The target is phosphoribosyl-ATP pyrophosphatase from Bacillota; the sequence used may be a single domain of it.

Target sequence: MDDTLKKLYQVVISRKEQPQEGSYTCYLFEKGLDKILKKVGEECAETIIAAKNGVQADTVGEISDLIYHLTVMMVQQGIPLEAVMEELEHRSQKIGNLKQFHVSDHNT

Starting nanobody, numbered straight along the chain: QVQLQESGGGLVQAGGSLRLSCAVSGIRVDKALMYWYRQAPGKQRELVAIIKDEDEIKYADSAKGRFTISRDNTKNTVYLQMDNLKPEDTAVYYCNAPHRLFDYWGQGTQVTVSS

Folding the sequences together gives this model.
Amino acid sequence: MDDTLKKLYQVVISRKEQPQEGSYTCYLFEKGLDKILKKVGEECAETIIAAKNGVQADTVGEISDLIYHLTVMMVQQGIPLEAVMEELEHRSQKIGNLKQFHVSDHNT
Amino acid sequence: QVQLQESGGGLVQAGGSLRLSCAVSGIRVDKALMYWYRQAPGKQRELVAIIKDEDEIKYADSAKGRFTISRDNTKNTVYLQMDNLKPEDTAVYYCNAPHRLFDYWGQGTQVTVSS
């Protein structure tokens, strides 16, 4: 799981740094931030629509498209993937600690 | 998985017309960059036409005024209408979609224009 997101991020960086003719990712960087942000919004809406339609394969596809465009946005904005993952990891540790404190003793 | 399948090629006399189709699965043609390329025997592959995700269309000089690229979003299909065909249009025609991190190609369809 973690390897896939890291690989995605690294490929997107390589497309920004070493542009390839005919690359969709390079096209997005060429068009710039406003285009990338528009695509993020569009994929979010498509994800909502797919979820309400109830076909799981379509929803997986739209979530994957949203994650891809968020990754392009992160690279465009200079946001390291590690910063996002560290924030999520920090939140995950808090959730685990709260769950342990919520467990009552068996003698109640 | 993404698949592109061309059809509609064949043998036609100079001055004639053909419509090529590219049936697409795995990506939506209204969200993709869609290209037609061609490759004549012994020559490099060359661009023919582009339709972009925001409906911007571009043609190679050799295609302007004779070829029309279009798409049908309900059939998820891209078309190349080729009119006033010339012997130099003889080639294998390829549908192409650079989408996300990948570059997808069809198998190609042969167009042969006899003099």

Every structure and every verdict below is a computer model's opinion of the interface, not a laboratory measurement.

Trial 1 made the mutations K31→R/L101→R in the nanobody. K31, in CDR1, formed salt bridges with the target acids E43, E62 and D65. L101, in CDR3, packed against the target's L8, V11 and Y68, while its backbone hydrogen-bonded to R15. The double mutant was predicted to bind worse, so the template was unchanged. The model placed neither new side chain with confidence. Arginine keeps the charge at 31, so the likelier problem was a charged group at 101, where leucine had met a greasy patch beside the target's own R15.

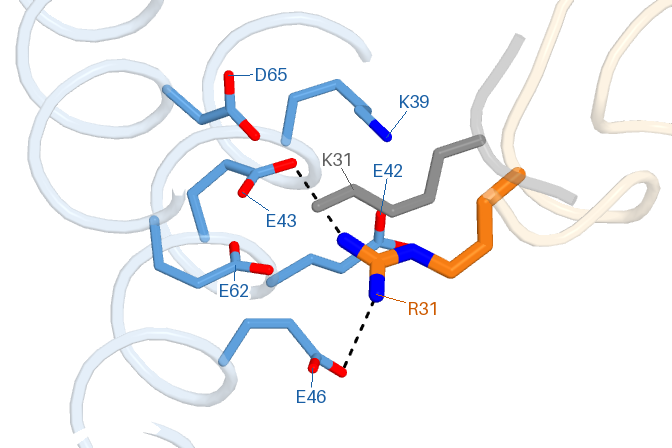
K31→R in the nanobody, with the old side chain in gray, the new one in orange and target residues K39, E42, E43, E46, E62 and D65 in blue. Here and below, any dashes link polar atoms that lie close in one sampled model; some don't hold up in repeat predictions, and the text doesn't count them.

Trial 2 combined R28→I/D53→V/L101→Q. R28 (CDR1) had a salt bridge with the target's E46. D53 (CDR2) hydrogen-bonded to and packed on Y27, and paired with K35. L101 held the contacts just described. This variant was predicted to bind far worse, and the template stayed. No reliable placement emerged for the three new residues. Two charged partners and one hydrophobic one had been replaced together, a plausible cause, though the share of each is unknown.

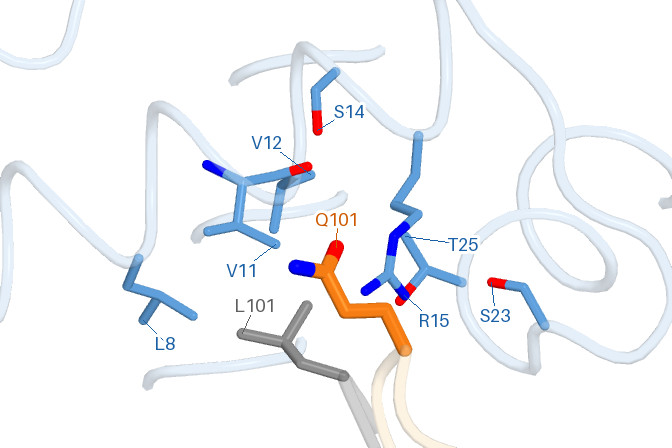
L101→Q, laid onto the earlier design's pose, near target residues L8, V11, V12, S14, R15, S23 and T25.

Trial 3 tested R28→K/L33→M/R100→K. R28 still paired with E46, and L33 (CDR1) packed on the target's Y24 and Y27. R100 (CDR3) packed on Y24, D65, Y68 and H69, made salt bridges with E43 and D65, and hydrogen-bonded to T25 through its backbone. Predicted binding was about the same, and the template was kept. K28 lost its steady contact, and K100 kept the packing and the D65 bridge but not the links to E43 and T25. M33 reached G22 and S23 as well as both tyrosines, and the nanobody's Y35 gained hydrogen bonds to E21 and the backbone of G22. These gains may have offset the losses.

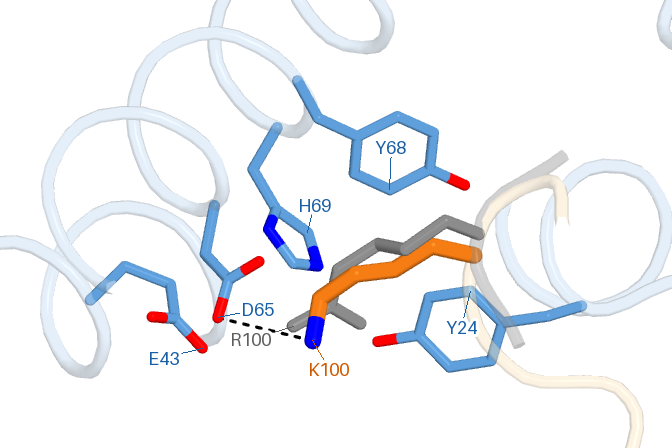
R100→K, with target residues Y24, E43, D65, Y68 and H69.

Trial 4 made P98→A/R100→Q in CDR3. P98 packed on the target's G22; R100 had the broad set of contacts listed above. This pair was predicted to bind far better and became the new template. A98 only grazed G22 and Y24. Q100 kept the backbone hydrogen bond to T25, hydrogen-bonded to D65 and packed on Y68, but gave up both salt bridges. E54 (CDR2) now sat near the target's E42, a like charge. On paper the interface had lost contacts, so the contacts do not explain the large gain.

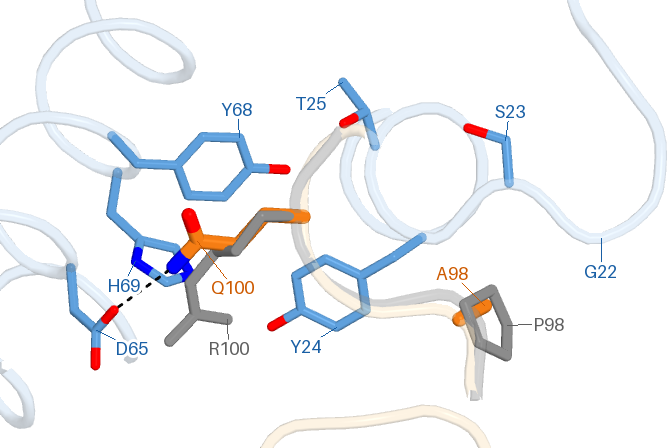
R100→Q and P98→A, with target residues G22, S23, Y24, T25, D65, Y68 and H69.

Trial 5 introduced D30→Y/D103→S. Neither D30 (CDR1) nor D103 (CDR3) had a steady contact with the target. The variant was predicted to bind better and replaced the template. Y30 hydrogen-bonded to the target's E46, while R28 lost its salt bridge with that same residue; S103 stayed out of contact. Swapping an acid near E46 for a neutral, polar aromatic probably helped, though D103→S came with it.

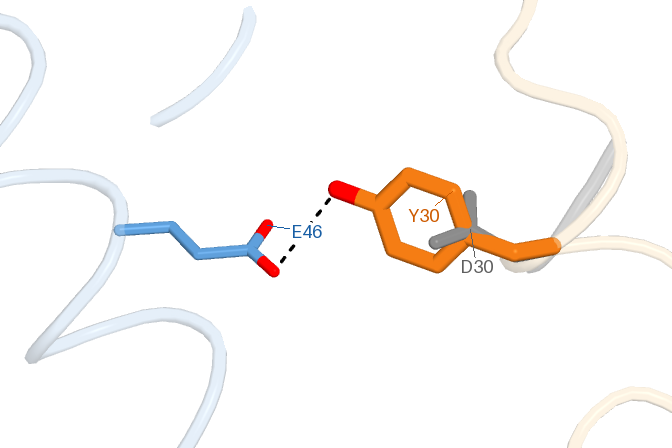
D30→Y, with target residue E46.

Trial 6 paired E56→H/A98→V. E56 (CDR2) lightly touched the target's K31, and A98 lightly touched G22 and Y24. The result was predicted to bind far worse, leaving the template in place. H56 grazed Y27 and K31, and V98 packed on S23 and Y24, but E54 lost its packing on K35 and Q100 its backbone hydrogen bond to T25. The bulkier V98 may have disturbed CDR3, although the E56 change cannot be excluded.

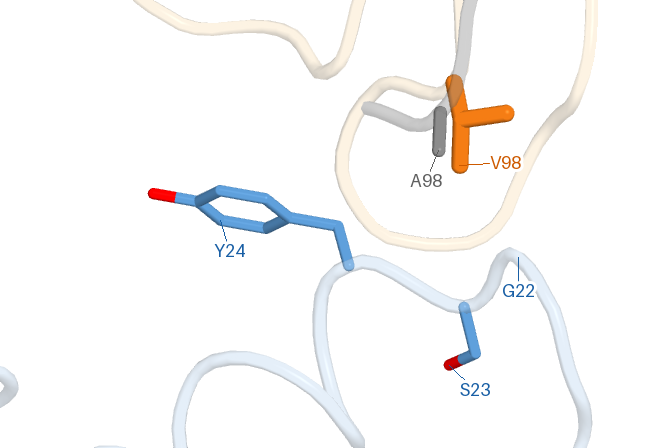
A98→V, with target residues G22, S23 and Y24.

Trial 7 changed Y30→R/K31→R/K52→M. Y30 hydrogen-bonded to E46, K31 now bridged E43, E46, E62 and D65, and K52 (CDR2) packed on Y27. The triple mutant was predicted to bind worse and was not carried forward. R30 formed a salt bridge with E46, R31 kept all four of its own, and M52 still packed on Y27. The only listed loss was E54's packing on K35, so the contacts offer little explanation.

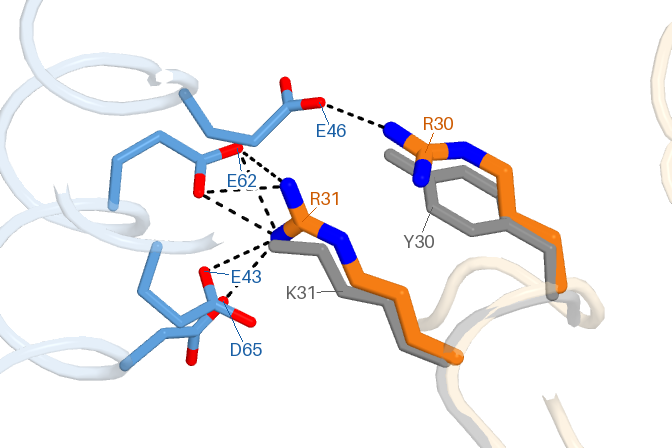
K31→R and Y30→R, with target residues E43, E46, E62 and D65.

Trial 8 joined D53→Y/E54→N/L101→F. D53 had its contacts with Y27 and K35; E54 made salt bridges with K35 and K38 and packed on K35; L101 sat on L8, V11 and Y68. It was predicted to bind far worse, and the template held. None of the new side chains could be placed confidently. Removing two acids that faced target lysines is a likely factor, but the phenylalanine may also have contributed.

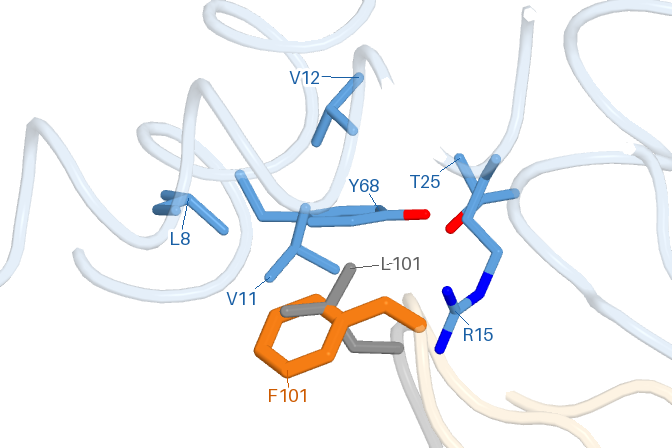
L101→F, with target residues L8, V11, V12, R15, T25 and Y68.

Trial 9 kept D53 and made L33→Y/E54→N. L33 packed on Y24 and Y27, and E54 paired with K35 and K38. This too was predicted to bind far worse, with no change of template. Again the model gave no dependable position for either residue. Tyrosine is larger than leucine, and asparagine lacks glutamate's charge; either could be responsible.

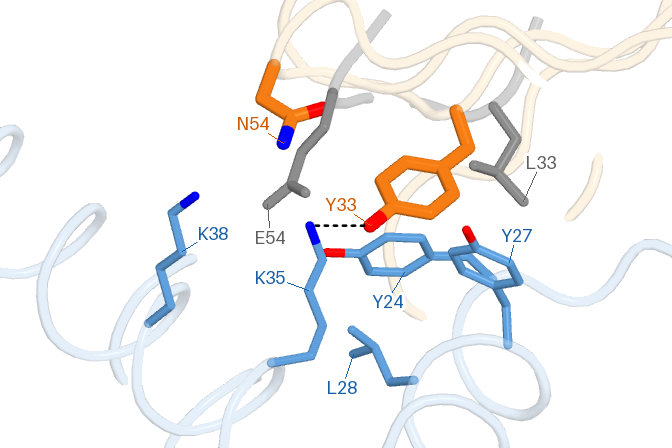
L33→Y and E54→N, with target residues Y24, Y27, L28, K35 and K38.

Trial 10 tried D53→K/A98→I. D53 bonded to Y27 and K35, and A98 grazed G22 and Y24. The pair was predicted to bind far worse; the template remained. Neither replacement was confidently positioned. Lysine at 53 would set positive charge against the target's K35, a probable source of trouble, with the larger isoleucine a possible second.

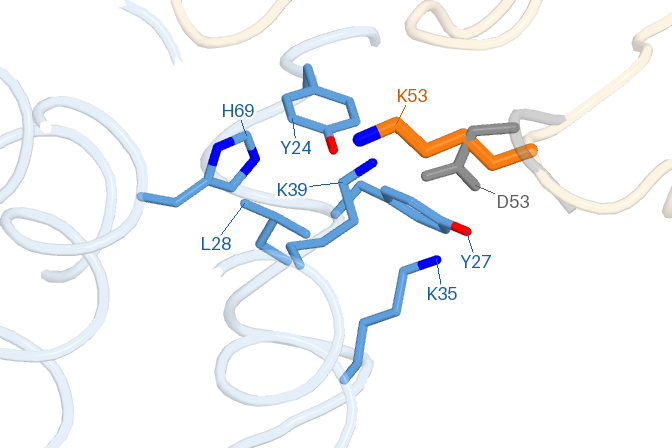
D53→K, laid onto the earlier design's pose, near target residues Y24, Y27, L28, K35, K39 and H69.

Trial 11 substituted both CDR2 acids, D53→Y/E54→H. Between them they engaged Y27, K35 and K38. The variant was predicted to bind far worse and was set aside. Its new side chains had no trustworthy placement. The loss of two negative charges opposite lysines is the simplest inference.

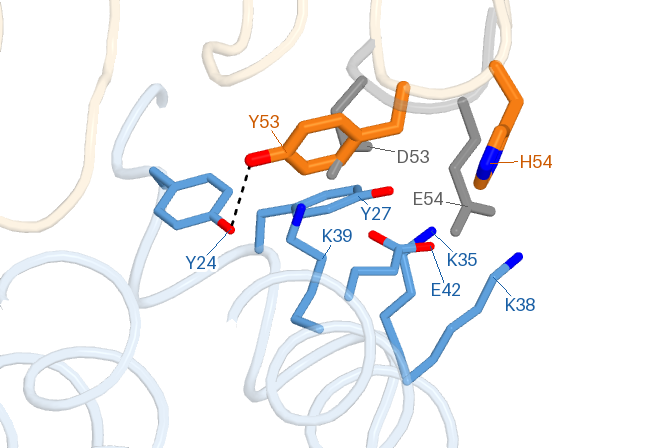
D53→Y and E54→H, with target residues Y24, Y27, K35, K38, K39 and E42.

Trial 12 made E54→D/H99→F/F102→N. E54 bridged K35 and K38; H99 (CDR3) brushed Y24 and D65; F102 (CDR3) had no steady contact. The trio was predicted to bind better and became the template. D54 formed a salt bridge with the target's K31 instead, F99 brushed the same two residues as before, and N102 remained contact-free. Position 54 kept its negative charge, which fits the lysines nearby, but which mutation brought the gain is unclear.

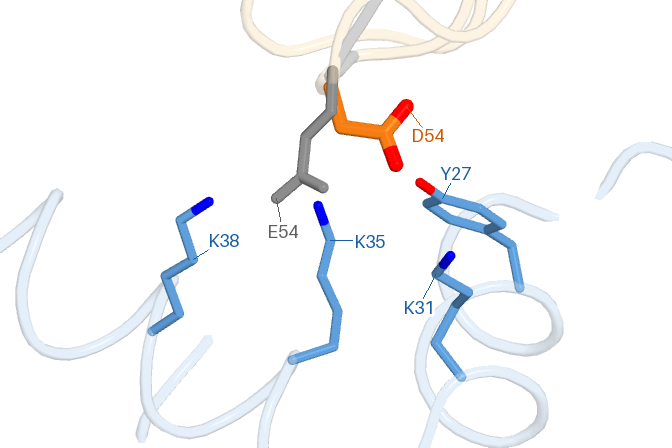
E54→D, with target residues Y27, K31, K35 and K38.

Trial 13 altered R28→G/Y35→T/F99→L. R28 no longer had a steady contact, Y35 lightly touched G22, and F99 brushed Y24 and D65. It was predicted to bind worse, so the template stood. L99 packed on Y24 and E56 gained a salt bridge with the target's K31, but Y30 lost its hydrogen bond and packing with E46. That loss is a reasonable suspect.

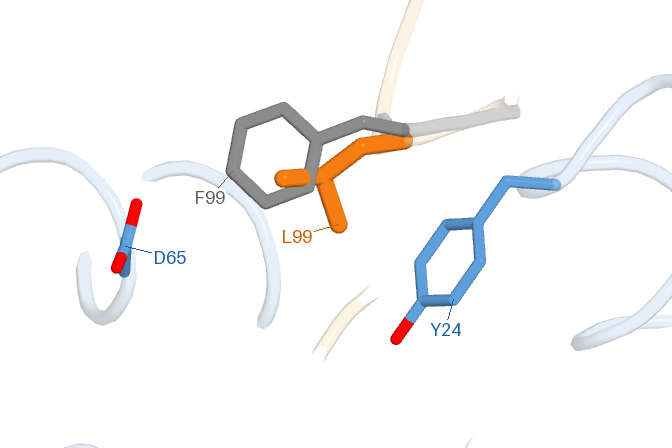
F99→L, with target residues Y24 and D65.

Trial 14 brought together K52→W/A98→P/L101→F. K52 packed on Y27, A98 grazed G22 and Y24, and L101 combined its hydrophobic packing with the backbone hydrogen bond to R15. The outcome was predicted to bind far worse, and the template did not change. W52 still packed on Y27, P98 packed on G22, and F101 covered L8, V11, V12 and Y68 but lost the bond to R15. The bulkier ring may have cost that bond.

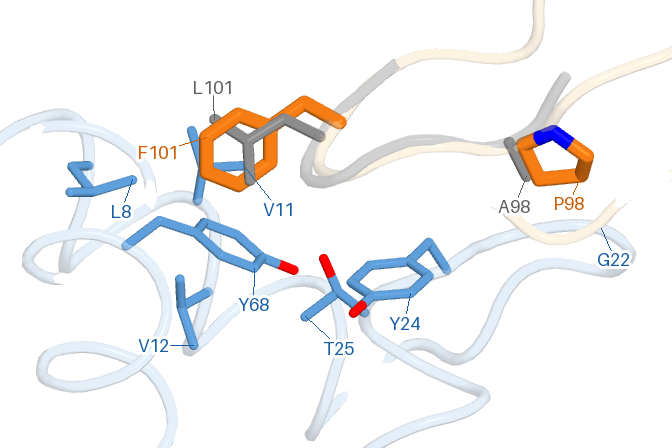
L101→F and A98→P, with target residues L8, V11, V12, G22, Y24, T25 and Y68.

Trial 15 used Y30→F/D53→P/L101→I. Y30 hydrogen-bonded to and packed on E46, D53 engaged Y27 and K35, and L101 had its usual contacts. The variant was predicted to bind far worse and was dropped. F30 merely grazed E46, P53 packed on Y27 without reaching K35, and I101 kept R15 but lost Y68. E56 gained a salt bridge with the target's K31. Losing polar groups at 30 and 53 probably outweighed that.

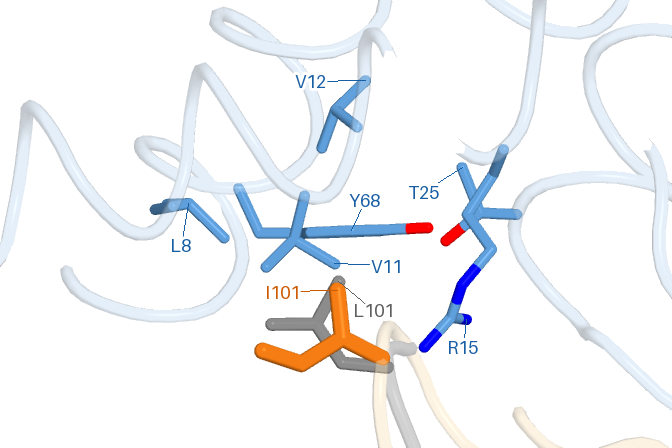
L101→I, with target residues L8, V11, V12, R15, T25 and Y68.

Trial 16 applied D54→L/F99→I/L101→E. D54 bridged the target's K31, F99 brushed Y24 and D65, and L101 was as before. It was predicted to bind worse, and the template survived. E101 made a salt bridge with R15 and a hydrogen bond to T25, but lost L8 and Y68; L54 only grazed K38, I99 grazed Y24, and E56 bridged the target's K31. The new charge pair probably did not repay the lost hydrophobic contact and the lost acid at 54.

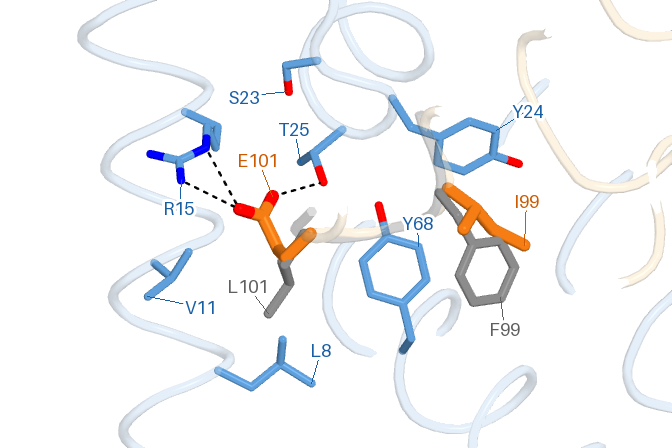
L101→E and F99→I, with target residues L8, V11, R15, S23, Y24, T25 and Y68.

The best design overall was therefore the template set in trial 12, predicted to bind far better than the starting nanobody.

Final nanobody: QVQLQESGGGLVQAGGSLRLSCAVSGIRVYKALMYWYRQAPGKQRELVAIIKDDDEIKYADSAKGRFTISRDNTKNTVYLQMDNLKPEDTAVYYCNAAFQLNSYWGQGTQVTVSS

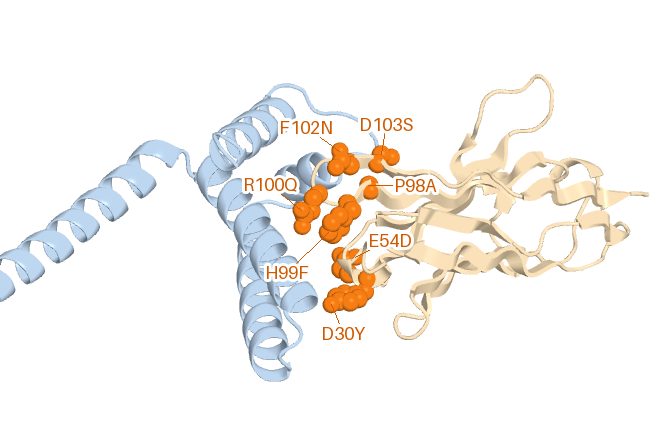
The whole final complex, with the target in pale blue, the nanobody in pale orange and the side chains that differ from the start as orange spheres.

The predictions favor a nanobody that matches three features of this target. Its acidic patch (E43, E46, E62, D65) suits a positive residue at 31 and tyrosine at 30; K31→R appeared only in losing combinations, so lysine is the safer choice. Its lysines (K31, K35, K38) and Y27 suit acids in CDR2: aspartate at 53, where valine, tyrosine, lysine and proline all accompanied large losses, and aspartate or glutamate at 54, where neutral residues and histidine fared badly. Its hydrophobic patch (L8, V11, Y68) suits leucine at 101; arginine, glutamine, phenylalanine, isoleucine and glutamate all featured in losing variants. Leucine at 33 suits Y24 and Y27, with methionine perhaps tolerated.

In CDR3, small alanine at 98 and neutral, polar glutamine at 100 arrived together with the largest gain, and valine, isoleucine or proline at 98 came with large losses. The predictions advise against bulk at 98, lost acids at 53 and 54, and any swap of L101. Every trial changed at least two residues, so these remain patterns rather than isolated effects, and more contacts did not always mean better predicted binding.